# Editing an antibody Fv against a PaREP1 domain protein

The binder covers a patch of helices and loops on a PaREP1 domain-containing protein from Thermoproteaceae. This surface mixes charged side chains, many of them glutamates, with nonpolar spots and exposed backbone, and it extends to the C-terminal tail.

Target sequence: MDGGSVVIELEKPWRDPEGYRRGRLLEAKYEAELALKFLEEGLYRNAAGKAFQAWKALLAALAVEHRDKLAERFKGVRTTRDGRRVHLADFVAAFMPTGYMLAVAKDLEEVAGLSLYDLTNLALSLHEFQYNGLDKSGVYSRYPFIDLVVEDIKRVANAVFEILRERNARYISK

Starting Fv: VH: QVQLVQSGAEVKKPGSSVKVSCKASGYIVGLFKLNWVRQAPGQGLEWMGRVNFSNGKTDYAEKFKKRVTITADKSTSTAYMELSSLRSEDTAVYYCARLSFLGLGSDYWGQGTLVTVSS VL: EIVLTQSPDFQSVTPKEKVTITCSANSAIYRVYWYQQKPDQSPKLWVHGDKYRYSGVPSRFSGSGSGTDFTLTINSLEAEDAATYYCHHYQNKIGTFGGGTKVEIK

Co-folded model of the target and the binder:
Amino acid sequence: MDGGSVVIELEKPWRDPEGYRRGRLLEAKYEAELALKFLEEGLYRNAAGKAFQAWKALLAALAVEHRDKLAERFKGVRTTRDGRRVHLADFVAAFMPTGYMLAVAKDLEEVAGLSLYDLTNLALSLHEFQYNGLDKSGVYSRYPFIDLVVEDIKRVANAVFEILRERNARYISK
Amino acid sequence: QVQLVQSGAEVKKPGSSVKVSCKASGYIVGLFKLNWVRQAPGQGLEWMGRVNFSNGKTDYAEKFKKRVTITADKSTSTAYMELSSLRSEDTAVYYCARLSFLGLGSDYWGQGTLVTVSS
Amino acid sequence: EIVLTQSPDFQSVTPKEKVTITCSANSAIYRVYWYQQKPDQSPKLWVHGDKYRYSGVPSRFSGSGSGTDFTLTINSLEAEDAATYYCHHYQNKIGTFGGGTKVEIK
């Protein structure tokens, strides 16, 4: 496994919320670094995918921090593939389904100091570009030209780096 | 290094307006929201409102809603708080403060701007 | 509308003694943010609920509580801890400060 990749083992958020949050923040950093590396190599679809994964990991970290806010929208329980019953808010934090990311971002903006919604839209557009590439017609996506993709990859990756550069509060032991 | 630098002290007459500036540097201002908080002499902290640099959206405390206007200029990284129809009880130090990424606590504060309202 | 009531308004405490500051909400809230303010200085973000101390905050500070009752504790008061402490909360996009608790060295 040569190439600088780091495999981050994630704790489940209902077992160790603090470990899950730290793991997702570390994942966000490494994915954003890979996004810029792939961008420099001209691997634009791969770079877009990494930028999206970085942002998704950041949202997941914030989601576990603000689980109670998300529980206002994401009510009830979900059964996982292994038969466990988990609260829907915990399921969302653990898996961050793509279709929920805008709702998560909207709710998190009410309890965090960040502007998340617009960058989440950018990340989702990069996710679409990862699978569909450029749409030169300009009818079906916002990416008819590669320079727009490059700019948005950098915006998302740099936002992740800026957020992670800040001094983190230290945990208070119980 | 994150810095919030506010405009200087002002002396105002009752009925006038004051506009306090807050220039942000050392971070990407569009990522973080900014609070305005005031403190009258010998008194506690009082939240006035908040602005989102990225889209200009504001939230105001009900007490100030009719008299306060908070704006943000992303191109100059500067936020403004304007308080109109000044009264003597508006004499206070006015602070801008950046919200943190984890929650709604303000992790970096400006130096404060004393506004004195006297006849 | 959330109202935060801090108690006591004032404490004079012997060095090395324990300090307890309370913040009570009129209805349940998720958490409070604690600030320290010294005379003629800007407030400093100090403690995030029961989870975090912010950068530079000594380990003698801790937060606790849930629902309507929250506490900031200094387990062994130092001279530099003499300050006013505020709790703060946001709900429905509206911020609210408690009235403050002034701590002095006896």
């Amino acid at each position: 496994m040569d190439g600088g990749s780091v495999v981050i083992e994630l704790e489940k958020p209902w077992r160790d919320p603090e470990g899950y949050r730290r793991g997702r923040l570390l994942e966000a950093k490494y994915e954003a670094e890979l996004a810029l590396k792939f961008l420099e190599e001209g691997l634009y679809r791969n770079a877009a995918g990494k930028a999206f994964q970085a942002w998704k990991a950041l949202l997941a970290a914030l989601a576990v921090e603000h689980r109670d806010k998300l529980a206002e929208r994401f009510k009830g329980v979900r059964t996982t593939r292994d038969g466990r019953r988990v609260h829907l808010a915990d399921f969302v934090a653990a898996f961050m389904p793509t279709g929920y990311m805008l709702a998560v971002a909207k709710d998190l903006e009410e309890v965090a100091g960040l502007s998340l919604y617009d960058l989440t839209n950018l990340a989702l557009s990069l996710h679409e570009f990862q699978y569909n590439g450029l749409d030169k017609s300009g009818v079906y996506s916002r990416y008819p030209f590669i320079d727009l993709v490059v700019e948005d990859i950098k915006r998302v990756a740099n936002a992740v780096f800026e957020i992670l550069r800040e001094r983190n509060a230290r945990y208070i032991s119980k | 290094q994150v810095q919030l630098v506010q405009s200087g002290a002002e002396v105002k007459k009752p009925g006038s307006s004051v506009k306090v500036s807050c220039k942000a540097s050392g971070y990407i201002v569009g990522l973080f929201k900014l609070n305005w908080v005031r403190q009258a002499p010998g008194q506690g902290l009082e939240w006035m409102g908040r602005v989102n640099f990225s889209n200009g959206k504001t939230d105001y405390a009900e007490k100030f809603k009719k008299r306060v206007t908070i704006t943000a200029d992303k191109s100059t990284s500067t936020a403004y708080m304007e308080l109109s129809s000044l009264r003597s009880e508006d004499t206070a130090v006015y602070y801008c403060a950046r919200l943190s990424f984890l929650g709604l606590g303000s992790d970096y504060w400006g130096q404060g701007t004393l506004v004195t309202v006297s006849s | 509308e959330i109202v935060l009531t801090q108690s006591p308004d004032f404490q004079s405490v012997t060095p090395k003694e324990k300090v307890t500051i309370t913040c009570s909400a009129n209805s349940a809230i998720y958490r409070v943010y604690w600030y320290q303010q010294k005379p003629d200085q800007s407030p400093k973000l100090w403690v995030h609920g029961d989870k975090y101390r912010y950068s530079g905050v000594p380990s003698r500070f801790s937060g606790s509580g849930s629902g309507t009752d929250f506490t900031l504790t200094i387990n062994s008061l130092e001279a530099e801890d003499a300050a006013t402490y505020y709790c703060h909360h946001y709900q429905n996009k509206i911020g609210t400060f408690g009235g403050g608790t002034k701590v002095e060295i006896k």

All structures and binding effects here come from computational prediction, so they are plausible estimates rather than measurements. Binder residues are marked VH or VL and numbered sequentially along each chain; unmarked residues belong to the target. Each variant is built from and compared with the parent, the best design up to that point.

## Variant 1: VH Phe101→Leu / VH Leu104→Tyr

Both positions lie in CDR-H3. VH Phe101 rests against Leu114 and Ile163, and VH Leu104 against Val111 and Ala112.

The variant is predicted to bind much worse and is dropped. It has no reliable placement on the target, so new contacts cannot be read. Either losing one ring or adding another could disturb the loop's fit.

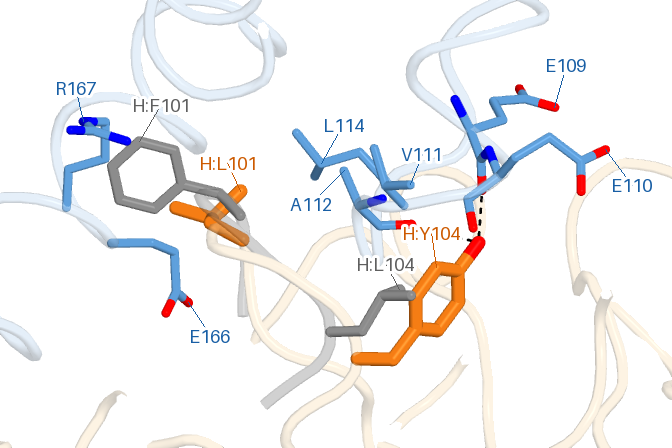
VH Phe101→Leu / VH Leu104→Tyr near Val111, Ala112 and Leu114, with old side chains in gray, new ones in orange and target residues in blue. Dashes in these pictures mark polar contacts in a single prediction; a bond that most other predictions lack is treated as absent in the text.

## Variant 2: VH Ile28→Asn / VH Lys33→Arg

In CDR-H1, VH Ile28 lies against Glu162 and hydrogen-bonds to it through its backbone. VH Lys33 bonds to the backbone of Glu109, touches Gly113 and pairs with it backbone to backbone.

Predicted affinity is lower, and the parent stays. VH Arg33 keeps both bonds and adds one to the Ala112 backbone, but VH Asn28 only grazes Glu162. Lost packing at VH 28 may outweigh the added bond, though neither edit is tested alone.

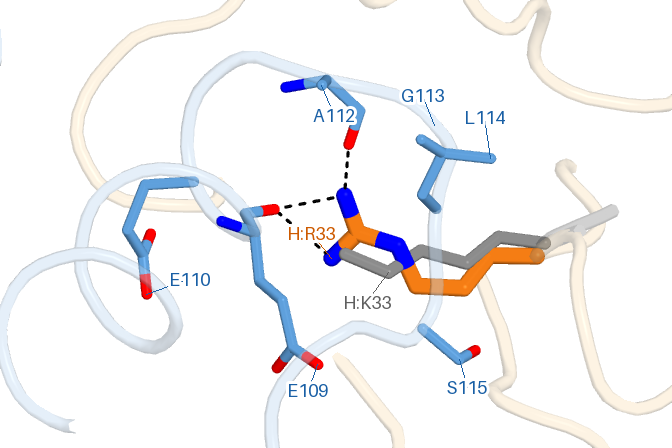
VH Lys33→Arg beside Glu109, Ala112 and Gly113.

## Variant 3: VH Phe101→Leu / VL Arg53→Leu

VH Phe101 contacts Leu114 and Ile163. VL Arg53, in CDR-L2, forms a backbone hydrogen bond with Arg170 and leans on Ile172.

This pair is predicted to bind worse and is not kept. VH Leu101 retains both partners and also reaches Glu166 and Arg167. VL Leu53, however, has little contact with the tail, and VL Tyr52 loses its bond to Arg21. A looser hold by CDR-L2 is a plausible cause.

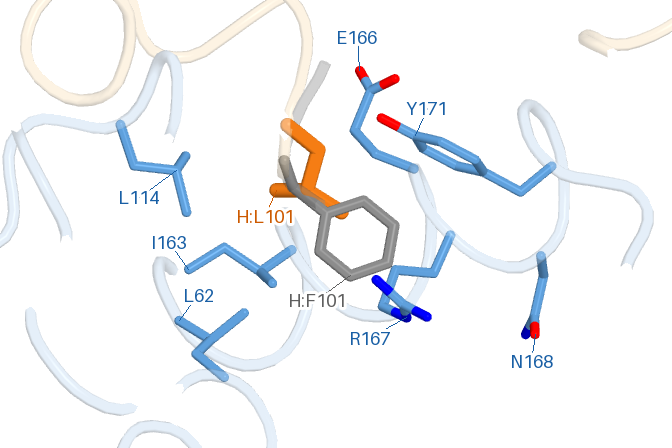
VH Phe101→Leu among Leu114, Ile163, Glu166 and Arg167.

## Variant 4: VH Gly103→Ile / VL Tyr52→Leu

VH Gly103, in CDR-H3, makes a backbone hydrogen bond with Gly113. VL Tyr52, in CDR-L2, bonds to Arg21 and Glu65 and lies along Ala169, Arg170 and Tyr171.

Predicted affinity is higher, and this variant becomes the parent. VH Ile103 keeps the Gly113 bond, while VL Leu52 touches only Tyr171. Elsewhere, VH Phe32 reaches Ile163, VH Lys33 bonds to the Ala112 backbone and VH Ser54 to Ser115, while VL Tyr30 lets go of Lys69 and Glu72. Contacts at the edited sites do not explain the gain; the pair may let VH settle more closely.

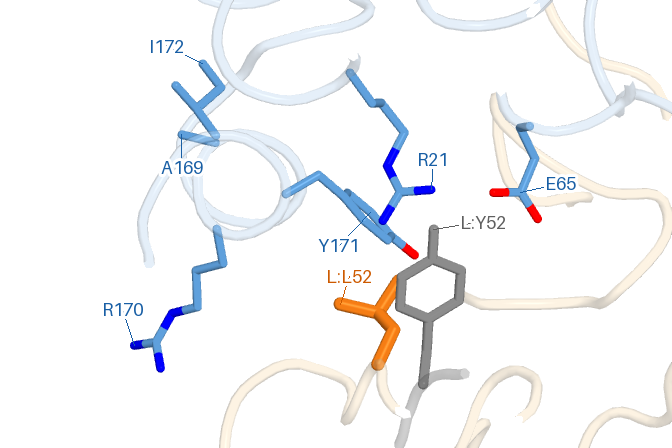
VL Tyr52→Leu near Arg21, Glu65 and Tyr171.

## Variant 5: VH Leu99→Lys / VH Leu104→Tyr

Within CDR-H3, VH Leu99 touches Gly113. VH Leu104 sits against Val111 and Ala112, with a backbone bond to Val111.

The result is far lower predicted affinity, with no trustworthy pose, and the parent stands. Burying a lysine's charge could be costly, but the tyrosine shared with variant 1 is also suspect.

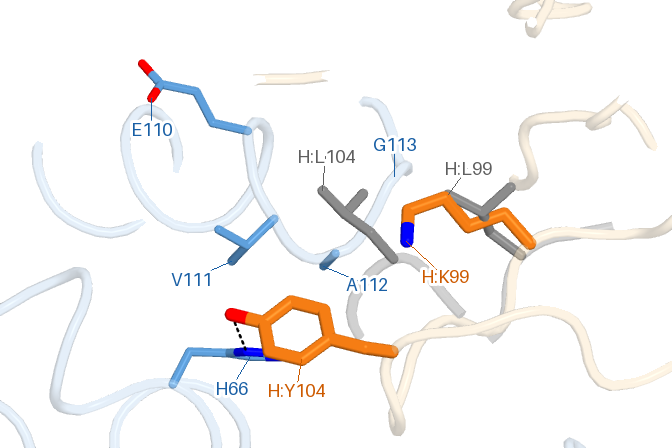
VH Leu99→Lys / VH Leu104→Tyr beside Val111, Ala112 and Gly113.

## Variant 6: VH Gly30→Thr / VH Leu104→Tyr

The backbone of VH Gly30, in CDR-H1, bonds to Ser115. VH Leu104 contacts Val111 and Ala112 as before.

This variant is predicted to bind much worse and is set aside. Its position on the target is uncertain. Threonine may restrict a backbone shape that glycine allows, or tyrosine may be too bulky for its site.

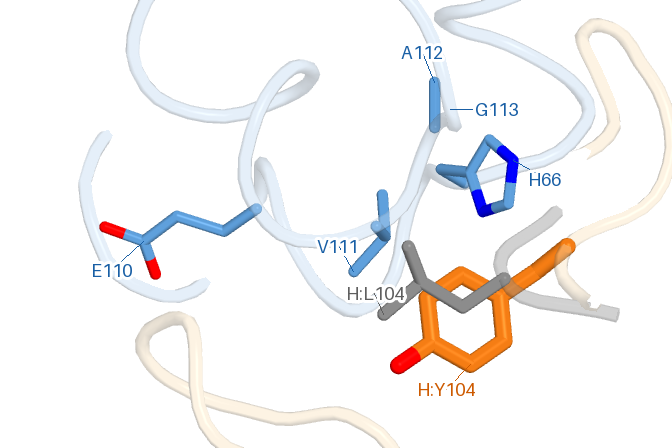
VH Leu104→Tyr near His66, Val111 and Ala112.

## Variant 7: VH Lys33→Tyr / VH Phe101→Leu

VH Lys33 bonds to the backbones of Glu109, Ala112 and Gly113. In this parent, VH Phe101 sits among Leu25, Leu62, Leu114 and Ile163.

The combination is predicted to bind better, and both edits carry forward. The pose shifts. VH Tyr33 keeps the Gly113 backbone bond, bonds to Glu109 and spreads over Gly113, Leu114 and Ser115. VH Leu101 moves to Ala112, while VH Leu102 picks up Leu114, VH Ile103 meets Arg21 and VH Arg50 bonds to the Glu109 backbone.

A flat ring plausibly suits the exposed surface around Gly113. The edits share the credit, and since VH Leu101 also appeared in two poorer variants, its effect may depend on context.

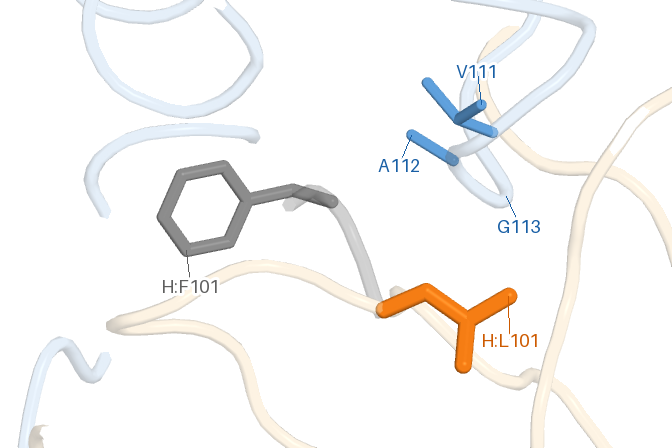
VH Phe101→Leu near Val111, Ala112 and Gly113, with the old binder overlaid on the new pose.

## Variant 8: VH Gly26→Arg

VH Gly26, at the start of CDR-H1, makes a backbone hydrogen bond to Arg165.

Predicted affinity is much lower, so glycine stays. No dependable pose emerges. Arginine would put a positive charge near Arg165, and it may also strain a turn that needs glycine.

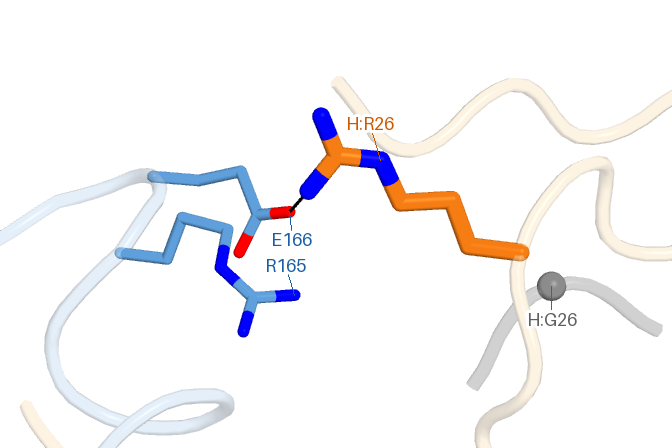
VH Gly26→Arg beside Arg165 and Glu166.

## Variant 9: VH Leu104→Tyr / VL Tyr30→Asn

Since the shift, VH Leu104 lies against Arg21 and Arg167, with a backbone bond to the latter. VL Tyr30, in CDR-L1, contacts Asp68, Lys69 and Val111 and bonds to Glu72.

The pair is predicted to bind far worse and is discarded. Again the binder cannot be placed with confidence. Asparagine is probably too short to replace the ring's contacts. Every variant with VH Tyr104 has also fared poorly, which suggests a poor fit for tyrosine, although it always comes with another edit.

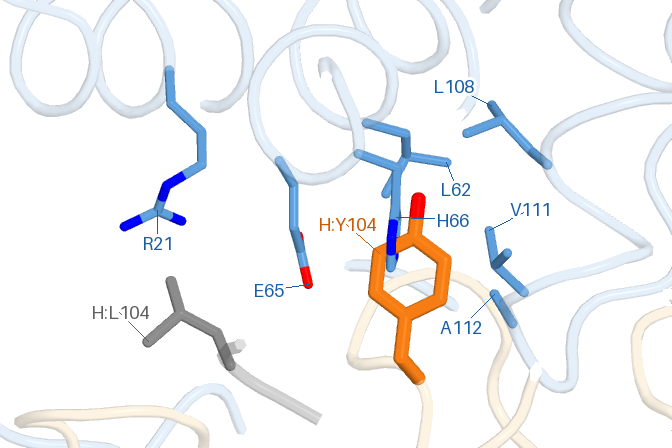
VH Leu104→Tyr near Arg21, Glu65 and His66, with the variant overlaid on the earlier design's pose.

## Variant 10: VH Tyr33→Phe

VH Tyr33 hydrogen-bonds to Glu109 and covers Gly113 through Ser115. The edit removes only its hydroxyl.

Predicted affinity is about the same, and the parent is retained. VH Phe33 loses the Glu109 bond but still touches that residue, and keeps the other contacts. Elsewhere, VH Arg98 gains a salt bridge with Glu166, while VL Tyr30 loses Val111 and VL Arg31 loses a bond to His66. The hydroxyl appears dispensable.

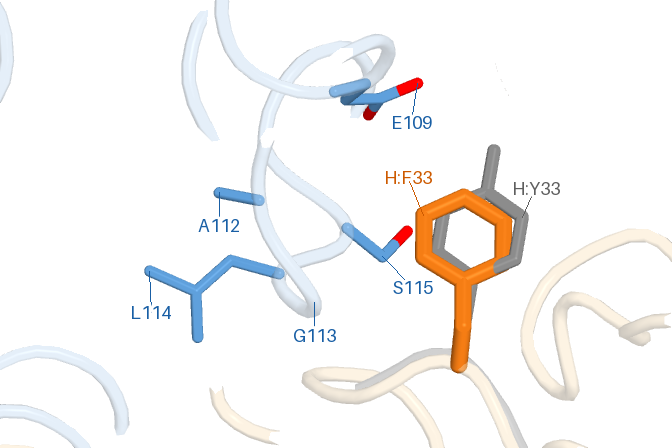
VH Tyr33→Phe against Glu109, Gly113, Leu114 and Ser115.

## Variant 11: VH Arg98→Gly

At the base of CDR-H3, VH Arg98 forms a salt bridge with Glu162.

With glycine there, the Fv is predicted to bind much worse, and the edit is rejected. VH Gly98 makes no lasting contact. VH Tyr27 moves onto Glu162, but VH Leu31 and VH Phe32 leave it, and VH Gly26 loses Arg165. The arginine probably both offsets the acidic helix and supports the neighboring loop.

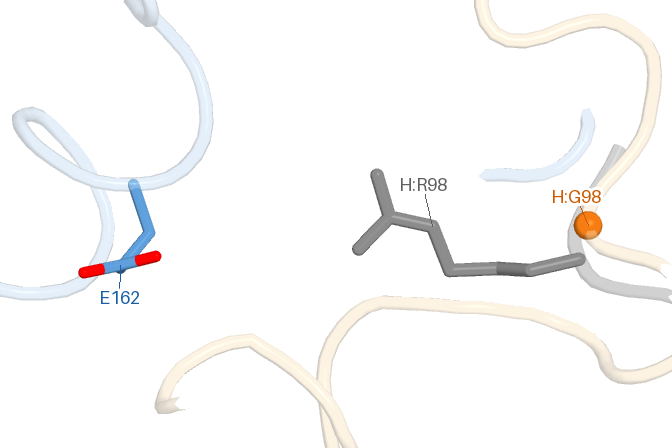
VH Arg98→Gly opposite Glu162.

## Variant 12: VH Phe32→Asn

VH Phe32, in CDR-H1, touches both Leu114 and Glu162.

Predicted affinity is far lower, and the parent is unchanged. The modelled complex is too uncertain to show new contacts. A small polar amide is unlikely to fill the space between the target's loop and helix as the ring does.

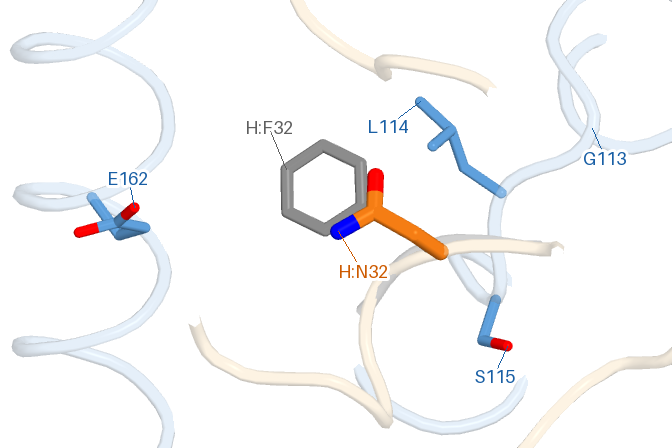
VH Phe32→Asn near Leu114 and Glu162.

## Variant 13: VH Ile28→Ser

VH Ile28 rests on the helix at Asn158 and Glu162.

The serine variant is predicted to bind much worse and is not taken forward. It has no convincing pose. Together with the asparagine in variant 2, this suggests that the site favors nonpolar bulk, even though its partners are polar.

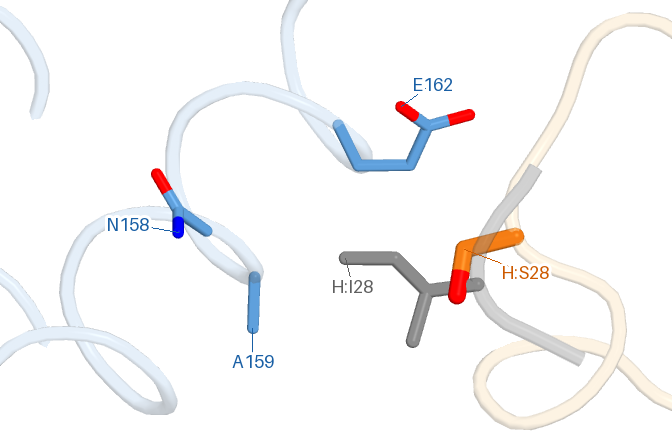
VH Ile28→Ser beside Asn158, Ala159 and Glu162.

## Variant 14: VL Gln91→Trp

VL Gln91, in CDR-L3, only brushes Glu110 and Val111.

Tryptophan is predicted to bind better, and the edit is kept. VL Trp91 lies against Asp68, Lys69 and Val111 and hydrogen-bonds to Glu72, taking over the Lys69, Val111 and Glu72 contacts from VL Tyr30. The broad indole may cover this patch more fully while offering its NH to the carboxylate.

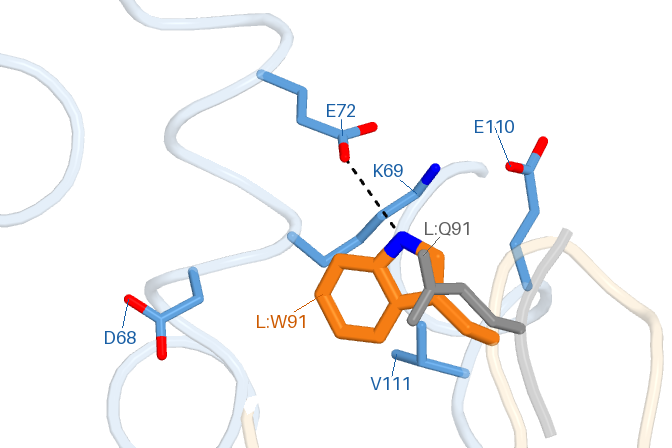
VL Gln91→Trp among Asp68, Lys69, Glu72 and Val111.

## The best design

Variant 14 is the best overall. It is predicted to bind far better than the start, with a confidently modelled interface. It carries VH Lys33→Tyr / VH Phe101→Leu / VH Gly103→Ile / VL Tyr52→Leu / VL Gln91→Trp.

Final Fv: VH: QVQLVQSGAEVKKPGSSVKVSCKASGYIVGLFYLNWVRQAPGQGLEWMGRVNFSNGKTDYAEKFKKRVTITADKSTSTAYMELSSLRSEDTAVYYCARLSLLILGSDYWGQGTLVTVSS VL: EIVLTQSPDFQSVTPKEKVTITCSANSAIYRVYWYQQKPDQSPKLWVHGDKLRYSGVPSRFSGSGSGTDFTLTINSLEAEDAATYYCHHYWNKIGTFGGGTKVEIK

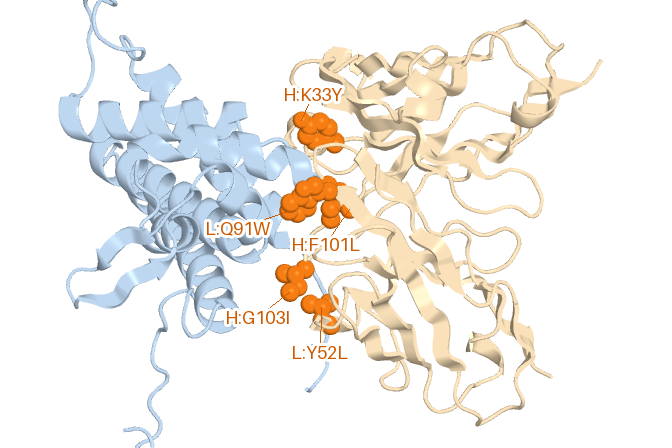
The final complex, with the target in pale blue, the binder in pale orange and side chains that differ from the start as orange spheres.

## What this target wants

The predictions favor backbone pairing with the Gly113–Ser115 loop through VH 31, 33 and 100, with an aromatic ring at VH 33, where tyrosine and phenylalanine do equally well. Along the Asn158–Glu166 helix they favor VH Gly26, nonpolar bulk at VH 28 and 32, and VH Arg98 to pair with Glu162 or Glu166.

On the other side, they favor VL Trp91 between Lys69, Glu72 and Val111. The best design also uses aliphatic residues at VH 101–104 and holds the tail through the backbone of CDR-L2, including VL Arg53, though the support there comes from paired edits.

The predictions argue against small polar residues at VH 28 and 32, arginine at VH 26, glycine at VH 98 and, less conclusively, tyrosine at VH 104.